The target is the KH type-2 domain of the chloroplastic GTPase ERA1 from Zea mays: YRQEIPYSCQVNVVSYKSRPAAKDFIQVEILVEKESQRGIILGKDGKSIKMLATASRLDIEDFLQKKVYLEVEVKVKE

The starting antibody Fv, numbered sequentially along each chain, is: VH: QVQLVQSGAEVKKPGASVKVSCKGSGYDFIIFDIHWVRQAPGQRLEWIGEINSKDRDTRYNQKFKGRVTLTVDISASTAYMELSSLRSEDTAVYYCARENDPETDSEIWGQGTLVTVSS VL: DVVMTQSPLSLPVTPGEPASISCRSSQSLKNKNRENYLNWYLQKPGQSPQLLIYGGSYRASGVPDRFSGSGSGTDFTLKISRVEAEDVGVYYCMQSVKTPHTFGQGTKVEIK

Here is the predicted structure of the unmutated complex.
Amino acid sequence: YRQEIPYSCQVNVVSYKSRPAAKDFIQVEILVEKESQRGIILGKDGKSIKMLATASRLDIEDFLQKKVYLEVEVKVKE
Amino acid sequence: QVQLVQSGAEVKKPGASVKVSCKGSGYDFIIFDIHWVRQAPGQRLEWIGEINSKDRDTRYNQKFKGRVTLTVDISASTAYMELSSLRSEDTAVYYCARENDPETDSEIWGQGTLVTVSS
Amino acid sequence: DVVMTQSPLSLPVTPGEPASISCRSSQSLKNKNRENYLNWYLQKPGQSPQLLIYGGSYRASGVPDRFSGSGSGTDFTLKISRVEAEDVGVYYCMQSVKTPHTFGQGTKVEIK
């Protein structure tokens, strides 16, 4: 994302469930200020957020050395 | 109930390809990875690879380098394994398995698909 | 690849007696959180494998409490406190800490 997104986004972990030697379940939300910003993050047909979610899952799995199911939702503040 | 149902037995000639299907039911297909494992007659179990059902990311046993392709059809809740350039040593029972669900402490295996490669 | 070594490879038993199967790995099966990624499976004659134990010691759903897993790192043990006729088959350990996932040779448990 080019100009408008990086400094106006807030990322929250909504839920984190973990079990020994098993897949972790993580829910994340990305808060933006405007619906137009939400559309940019989602991308056409949701392609941008899908790519971000996959890349994020792989980074988290590498950091934790553990399988993760990651849900990402983009919401407008208030 | 949670089930994985595989396609039927296949007889192939060396050099051909085989595609085995694995249909899941009774659970949310995109949450859990599907693993593929084979067992040649009288041999130990051998891991082939895995696929993430949500984003289709794959990991393969390098032993099968370039010969195996794992795919999913999410709308059909079905995973596929395709093995190409078949050799007689590929004769085995091929299993799909859904990874353990830590909420239910259950791992689900398909019934197996015998693939016979003979001249 | 992580090498998984089971012993014994053949285990004839009398019903009602205990049984013990060892599994050793060429590398530690612990992840960064010190969790062991070691599973035990039973493959009964003519059937698909079924999960008995995951994480070294956690019983899967529907597995009787006569089955127990112990061990850590590179040395793991599956115990059956009182073998029943339905317990016959081949037992495998498997590691899932590293790709490719790898299985032991199997231990055939049979009634003598």
């Amino acid at each position: 994302y080019r100009q408008e997104i990086p400094y106006s986004c807030q990322v929250n972990v909504v839920s984190y469930k973990s079990r020994p030697a098993a897949k972790d379940f993580i829910q994340v939300e990305i808060l933006v200020e405007k619906e137009s910003q939400r559309g940019i993050i989602l991308g056409k047909d949701g392609k941008s957020i899908k790519m971000l979610a996959t890349a994020s899952r792989l980074d988290i799995e590498d950091f934790l050395q553990k399988k993760v199911y990651l849900e990402v939702e983009v919401k407008v503040k208030e | 109930q949670v089930q994985l149902v595989q396609s039927g037995a296949e007889v192939k000639k060396p050099g051909a390809s085989v595609k085995v299907s694995c249909k899941g039911s009774g659970y949310d297909f995109i949450i859990f990875d599907i693993h593929w494992v084979r067992q040649a007659p009288g041999q130990r179990l051998e891991w082939i690879g895995e696929i993430n059902s949500k984003d289709r990311d794959t990991r393969y046993n390098q032993k099968f380098k370039g010969r195996v392709t794992l795919t999913v059809d999410i709308s059909a809740s079905t995973a596929y394994m395709e093995l190409s350039s078949l050799r007689s040593e590929d004769t085995a029972v091929y299993y799909c398995a859904r990874e353990n669900d830590p909420e239910t402490d259950s791992e689900i295996w398909g019934q197996g698909t015998l693939v016979t490669v003979s001249s | 690849d992580v090498v998984m070594t089971q012993s014994p490879l053949s285990l004839p038993v009398t019903p009602g007696e205990p049984a013990s199967i060892s599994c050793r790995s060429s590398q530690s099966l612990k992840n960064k959180n010190r969790e062991n990624y070691l599973n035990w499976y039973l493959q009964k004659p003519g059937q698909s494998p079924q999960l008995l134990i995951y994480g070294g010691s956690y019983r899967a759903s529907g597995v009787p409490d006569r089955f127990s897993g112990s061990g850590s790192g590179t040395d793991f043990t599956l115990k059956i406190s009182r073998v029943e006729a339905e317990d016959v088959g081949v037992y495998y350990c498997m590691q899932s800490v590293k790709t490719p996932h790898t299985f032991g040779q199997g231990t055939k448990v049979e009634i003598k």

All structures and effects on binding described here are computed predictions, not measurements.

## Variant 1: VL Glu35Gln

In the starting design, our first template, VL Glu35 in CDR-L1 rests against target Pro20 and Ala21, hydrogen-bonds to the Ala21 backbone and forms a salt bridge with Lys66. The predicted effect of Glu35Gln on binding is neutral, so the template stays.

Glutamine keeps the packing and backbone bond but loses the salt bridge, suggesting that the charge is dispensable in this setting.

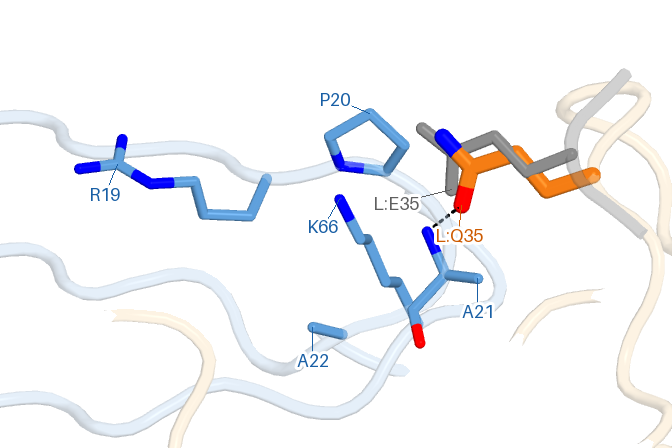
VL Glu35Gln, with the old side chain in gray, the new one in orange, and target Arg19 to Ala22 and Lys66 in blue. Dashes in these pictures mark polar contacts in a single prediction; some don't hold up in repeat predictions, and the text doesn't count them.

## Variant 2: VL Lys32Leu and Glu35Ile

VL Lys32, also in CDR-L1, hydrogen-bonds to the backbone of target Phe63 and touches Gln65, while VL Glu35 engages target Pro20, Ala21 and Lys66. Entering Lys32Leu and Glu35Ile together has a neutral effect on modelled binding, and neither is kept.

Leucine still meets target Gln65 and isoleucine meets Ala21, but both positions lose their polar bonds. New interactions elsewhere, including a salt bridge from VH Lys54 to target Glu71, may compensate.

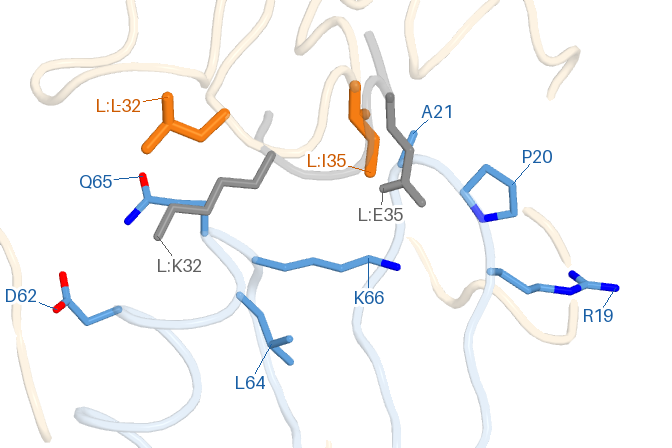
VL Lys32Leu and Glu35Ile, shown with target Pro20, Ala21, Leu64, Gln65 and Lys66.

## Variant 3: VL Val97Phe

VL Val97 in CDR-L3 has no consistent contact with the target. With Val97Phe, the Fv is predicted to be a better binder, and it becomes the template.

Phenylalanine lies against target Gln65, which also gains contacts with VL Asn31 and the backbone of VL Lys32. The larger side chain probably spans a gap that valine cannot.

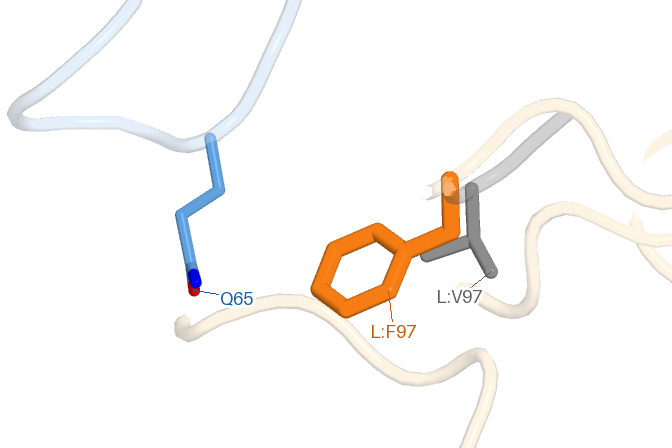
VL Val97Phe beside target Gln65.

## Variant 4: VL Asn33Leu

VL Asn33 in CDR-L1 has no stable partner on the target. For Asn33Leu, the model reports improved binding, and the edit is carried forward.

Leucine packs against Leu64, a helical residue of the target. The likely benefit is that two hydrophobic side chains shield each other from water, a job that polar asparagine does poorly.

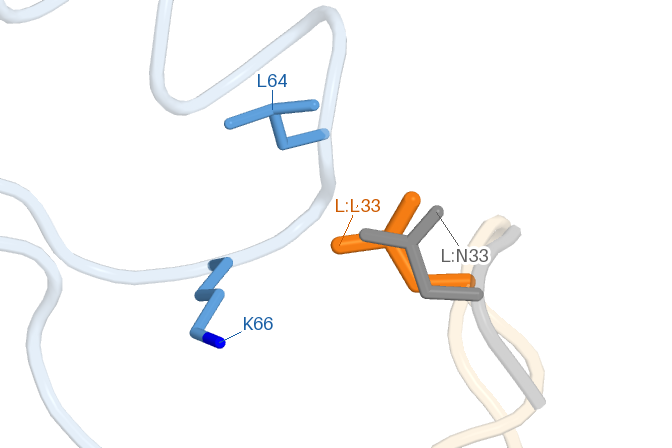
VL Asn33Leu with target Leu64 and Lys66.

## Variant 5: VL Glu35Pro

VL Glu35 now touches target Pro20, Ala21 and Lys66, with its hydrogen bond and salt bridge intact. The computed effect of Glu35Pro on binding is strongly negative, so the template keeps glutamate.

The model cannot place this Fv reliably on the target, leaving no new contacts to interpret. Lost charge alone is an unlikely cause, since glutamine is tolerated in variant 1. Proline restricts the backbone and lacks an amide hydrogen, so it may distort CDR-L1.

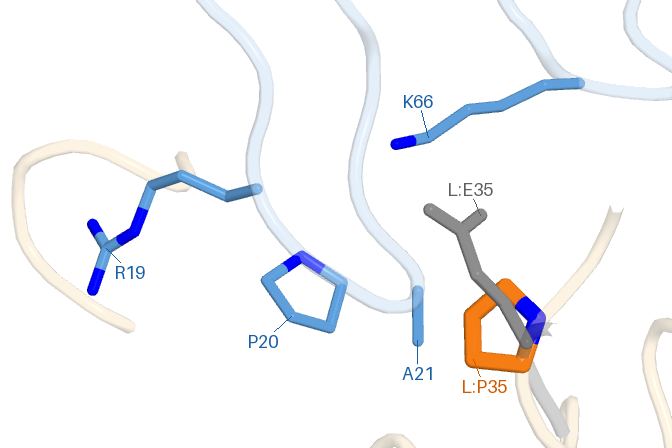
VL Glu35Pro, shown with target Arg19, Pro20, Ala21 and Lys66.

## Variant 6: VL Tyr37Met

VL Tyr37 in CDR-L1 sits against target Ala21. Tyr37Met comes out as favorable for predicted binding and joins the template.

Methionine keeps that contact. Nearby, VL Lys32 gains packing and a backbone-to-backbone hydrogen bond with target Leu64, and VL Leu33 reaches target Lys66. A slimmer, flexible side chain may let the loop settle closer, apparently outweighing the loss of some VH bonds to target Lys67 and Arg19.

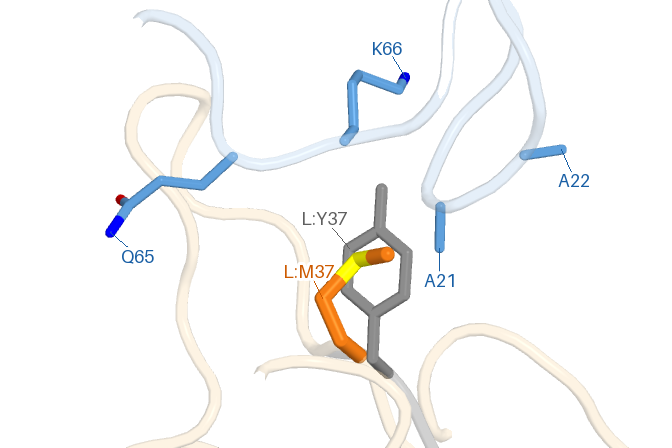
VL Tyr37Met with target Ala21, Ala22, Gln65 and Lys66.

## Variant 7: VH Asp57Thr and VL Lys32Arg

VH Asp57 in CDR-H2 forms a salt bridge with target Arg57, and VL Lys32 contacts target Leu64 and Gln65. With Asp57Thr and Lys32Arg, the Fv is expected to bind slightly better than the template, and both edits are adopted.

Threonine holds target Arg57 by a hydrogen bond instead. The new arginine keeps the backbone bonds at its position, leans on target Phe63 and hydrogen-bonds to that residue's backbone. VH Arg59 and Asp105 also gain salt bridges to target Glu61 and Arg19, respectively. Arginine's reach may help, but neither edit is tested alone, so neither can take the credit.

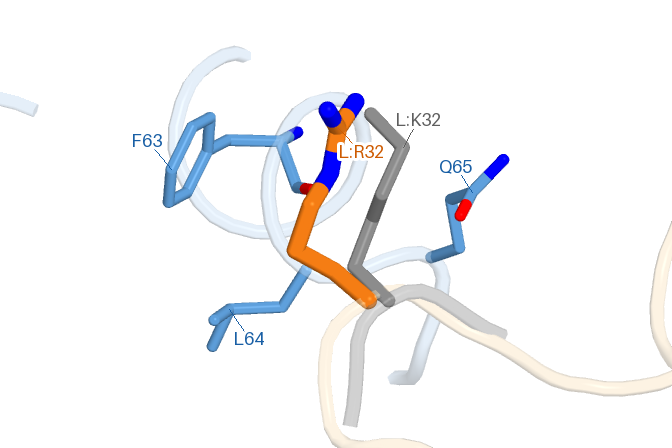
VL Lys32Arg beside target Phe63, Leu64 and Gln65.

## Variant 8: VL Arg32Ser and Glu35Pro

VL Arg32 runs along target Phe63 to Gln65, while VL Glu35 links target Pro20 and Ala21 with Lys66. For Arg32Ser with Glu35Pro, the model gives severely impaired binding, and the template is unchanged.

Serine makes no lasting contact. Proline still touches target Pro20 and Ala21 but offers neither the hydrogen bond nor the salt bridge. Given variant 5, proline could account for the drop by itself, so the cost of serine is unknown.

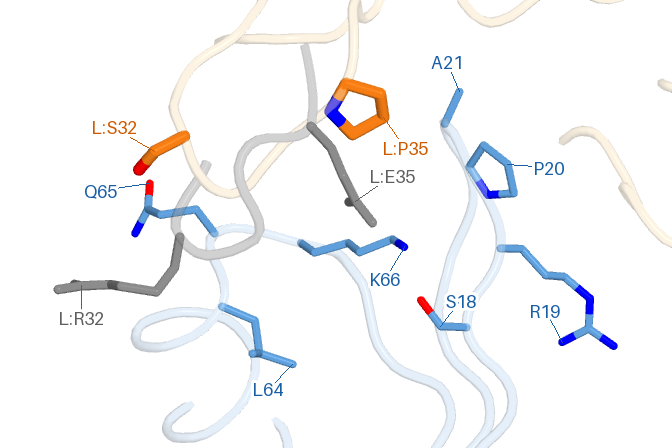
VL Arg32Ser and Glu35Pro with target Ser18 to Ala21 and Leu64 to Lys66.

## Variant 9: VL Lys30Tyr and Tyr58Leu

VL Lys30 in CDR-L1 only grazes target Gln65, and VL Tyr58 in CDR-L2 rests on target Pro20. The predicted effect of Lys30Tyr plus Tyr58Leu on binding is neutral, and neither is retained.

The new tyrosine remains peripheral, while leucine takes over the contact with target Pro20. That patch may need only a reasonably large nonpolar partner, aromatic or not.

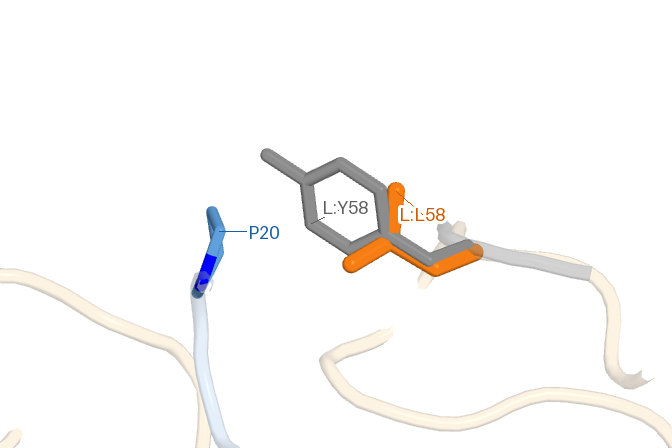
VL Tyr58Leu next to target Pro20.

## Variant 10: VL Lys30Ile

VL Lys30, with its marginal contact to target Gln65, is now edited alone. Lys30Ile registers as neutral for computed binding, so lysine stays.

Isoleucine hardly reaches target Gln65 either. With charged, aromatic and branched side chains faring alike, this position probably lies too far out to matter much.

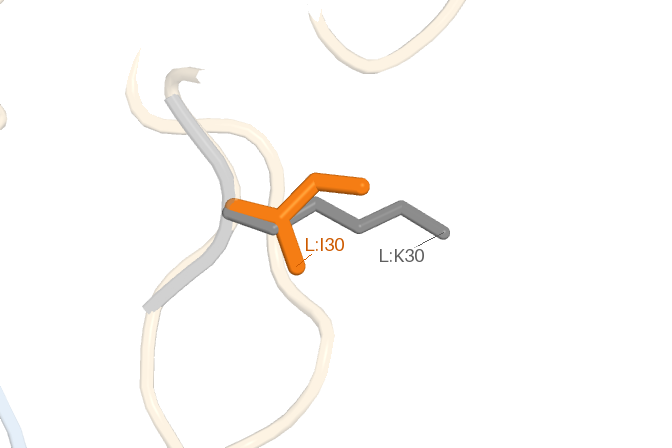
VL Lys30Ile, with no target residue near enough to be drawn.

## Variant 11: VL Glu35Gln

In the current template, VL Glu35 still contacts target Pro20 and Ala21 and pairs with Lys66. With Glu35Gln, the Fv is predicted to be a slightly poorer binder, and the edit is dropped.

Glutamine preserves the packing and backbone bond, and trades the salt bridge for a hydrogen bond to target Lys66. Several VH contacts also shift. Since the same edit is neutral in variant 1, the charge seems to offer at most a small advantage that depends on its surroundings.

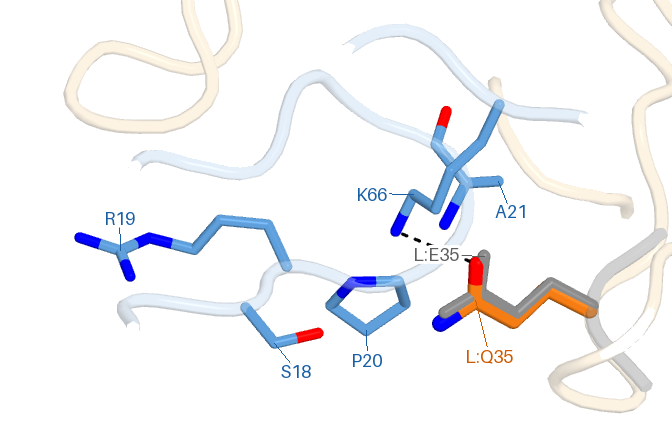
VL Glu35Gln with target Ser18 to Ala21 and Lys66.

## Variant 12: VH Asp55Gln

VH Asp55 in CDR-H2 faces a target helix, hydrogen-bonding to Thr54 and forming a salt bridge with Arg57. The model shows essentially unaltered binding for Asp55Gln, so the template stands.

Glutamine packs against both target residues and hydrogen-bonds to Arg57, while VH Arg59 gains a salt bridge to target Asp62. These gains plausibly balance the lost bonds.

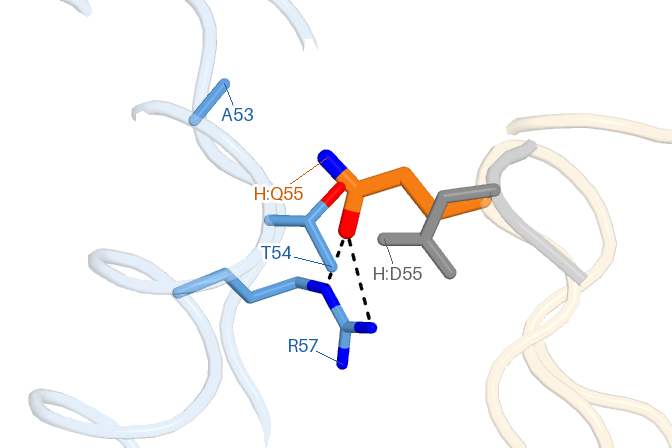
VH Asp55Gln beside target Ala53, Thr54 and Arg57.

## Variant 13: VL Asn31Thr

VL Asn31 in CDR-L1 touches target Gln65 and hydrogen-bonds to its backbone. The modelled effect of Asn31Thr on binding is neutral, and asparagine remains.

Threonine keeps the packing without the bond. VL Arg32 exchanges its contacts with target Leu64 for a bond to the Asp62 backbone, and VH Glu103 pairs with target Lys17, so the changes may roughly cancel.

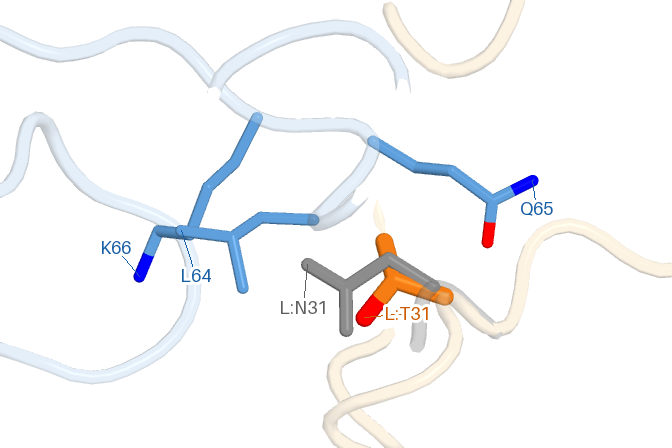
VL Asn31Thr with target Leu64, Gln65 and Lys66.

## Variant 14: VH Asp105Tyr and VL Tyr58Asn

VH Asp105 in CDR-H3 forms a salt bridge with target Arg19, and VL Tyr58 covers the adjacent target Pro20. Asp105Tyr combined with Tyr58Asn is unfavorable for predicted binding, and both are set aside.

Each new side chain only brushes its partner. Tyrosine lacks the charge to pair with arginine, and asparagine offers proline less nonpolar surface than tyrosine or leucine does. Either loss, or both, could be responsible.

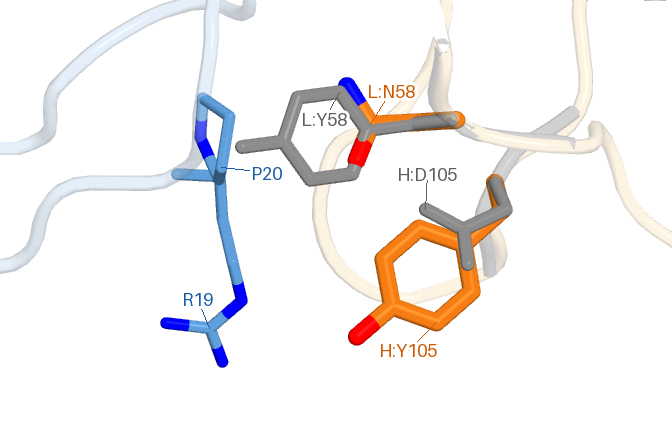
VH Asp105Tyr and VL Tyr58Asn with target Arg19 and Pro20.

## The overall best design

Variant 7 ranks highest, carrying VH Asp57Thr and VL Lys32Arg, Asn33Leu, Tyr37Met and Val97Phe. It is predicted to bind far better than the start, with moderate confidence in the modelled interface.

Its sequence is: VH: QVQLVQSGAEVKKPGASVKVSCKGSGYDFIIFDIHWVRQAPGQRLEWIGEINSKDRTTRYNQKFKGRVTLTVDISASTAYMELSSLRSEDTAVYYCARENDPETDSEIWGQGTLVTVSS VL: DVVMTQSPLSLPVTPGEPASISCRSSQSLKNRLRENMLNWYLQKPGQSPQLLIYGGSYRASGVPDRFSGSGSGTDFTLKISRVEAEDVGVYYCMQSFKTPHTFGQGTKVEIK

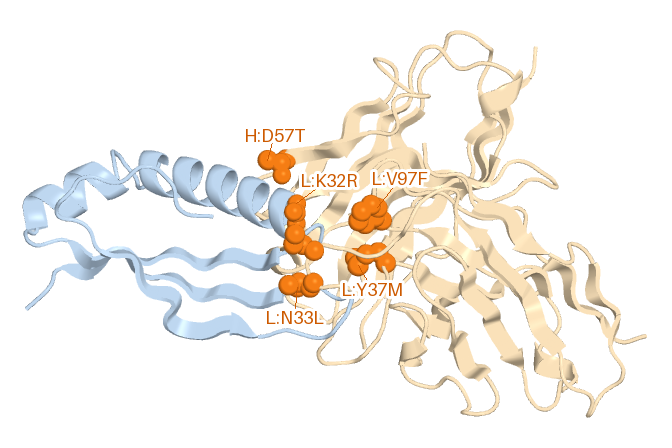
The whole final complex, with the target in pale blue, the binder in pale orange and side chains that differ from the start as orange spheres.

## What this target wants from a binder

The predictions most clearly favor hydrophobic VL side chains around target Ala21 and Leu64 to Lys66. VL Phe97, Leu33 and Met37 each help as a single edit. VL Arg32 follows the target backbone here, though its slight benefit is seen only alongside VH Thr57. At VL 35, the models lean toward glutamate, which reaches both the target's Ala21 backbone and Lys66. At VL 58, they accept tyrosine or leucine against target Pro20.

On the VH side, the modelled interface meets basic residues with acids: VH Asp33, Glu50 and Glu99 around target Lys23 and Lys67, and VH Asp105 at target Arg19. VH Ile31, Phe32 and Pro102 cover target Phe25. Of these VH positions, only 105 is varied, so the others' importance is inferred from contacts. Opposite target Arg57, a neutral hydrogen-bonding residue appears acceptable at either VH 55 or VH 57.

Above all, the predictions disfavor proline at VL 35. They also argue against giving up the VH 105 acid and the VL 58 packing together, and they show no gain from making peripheral VL 30 hydrophobic.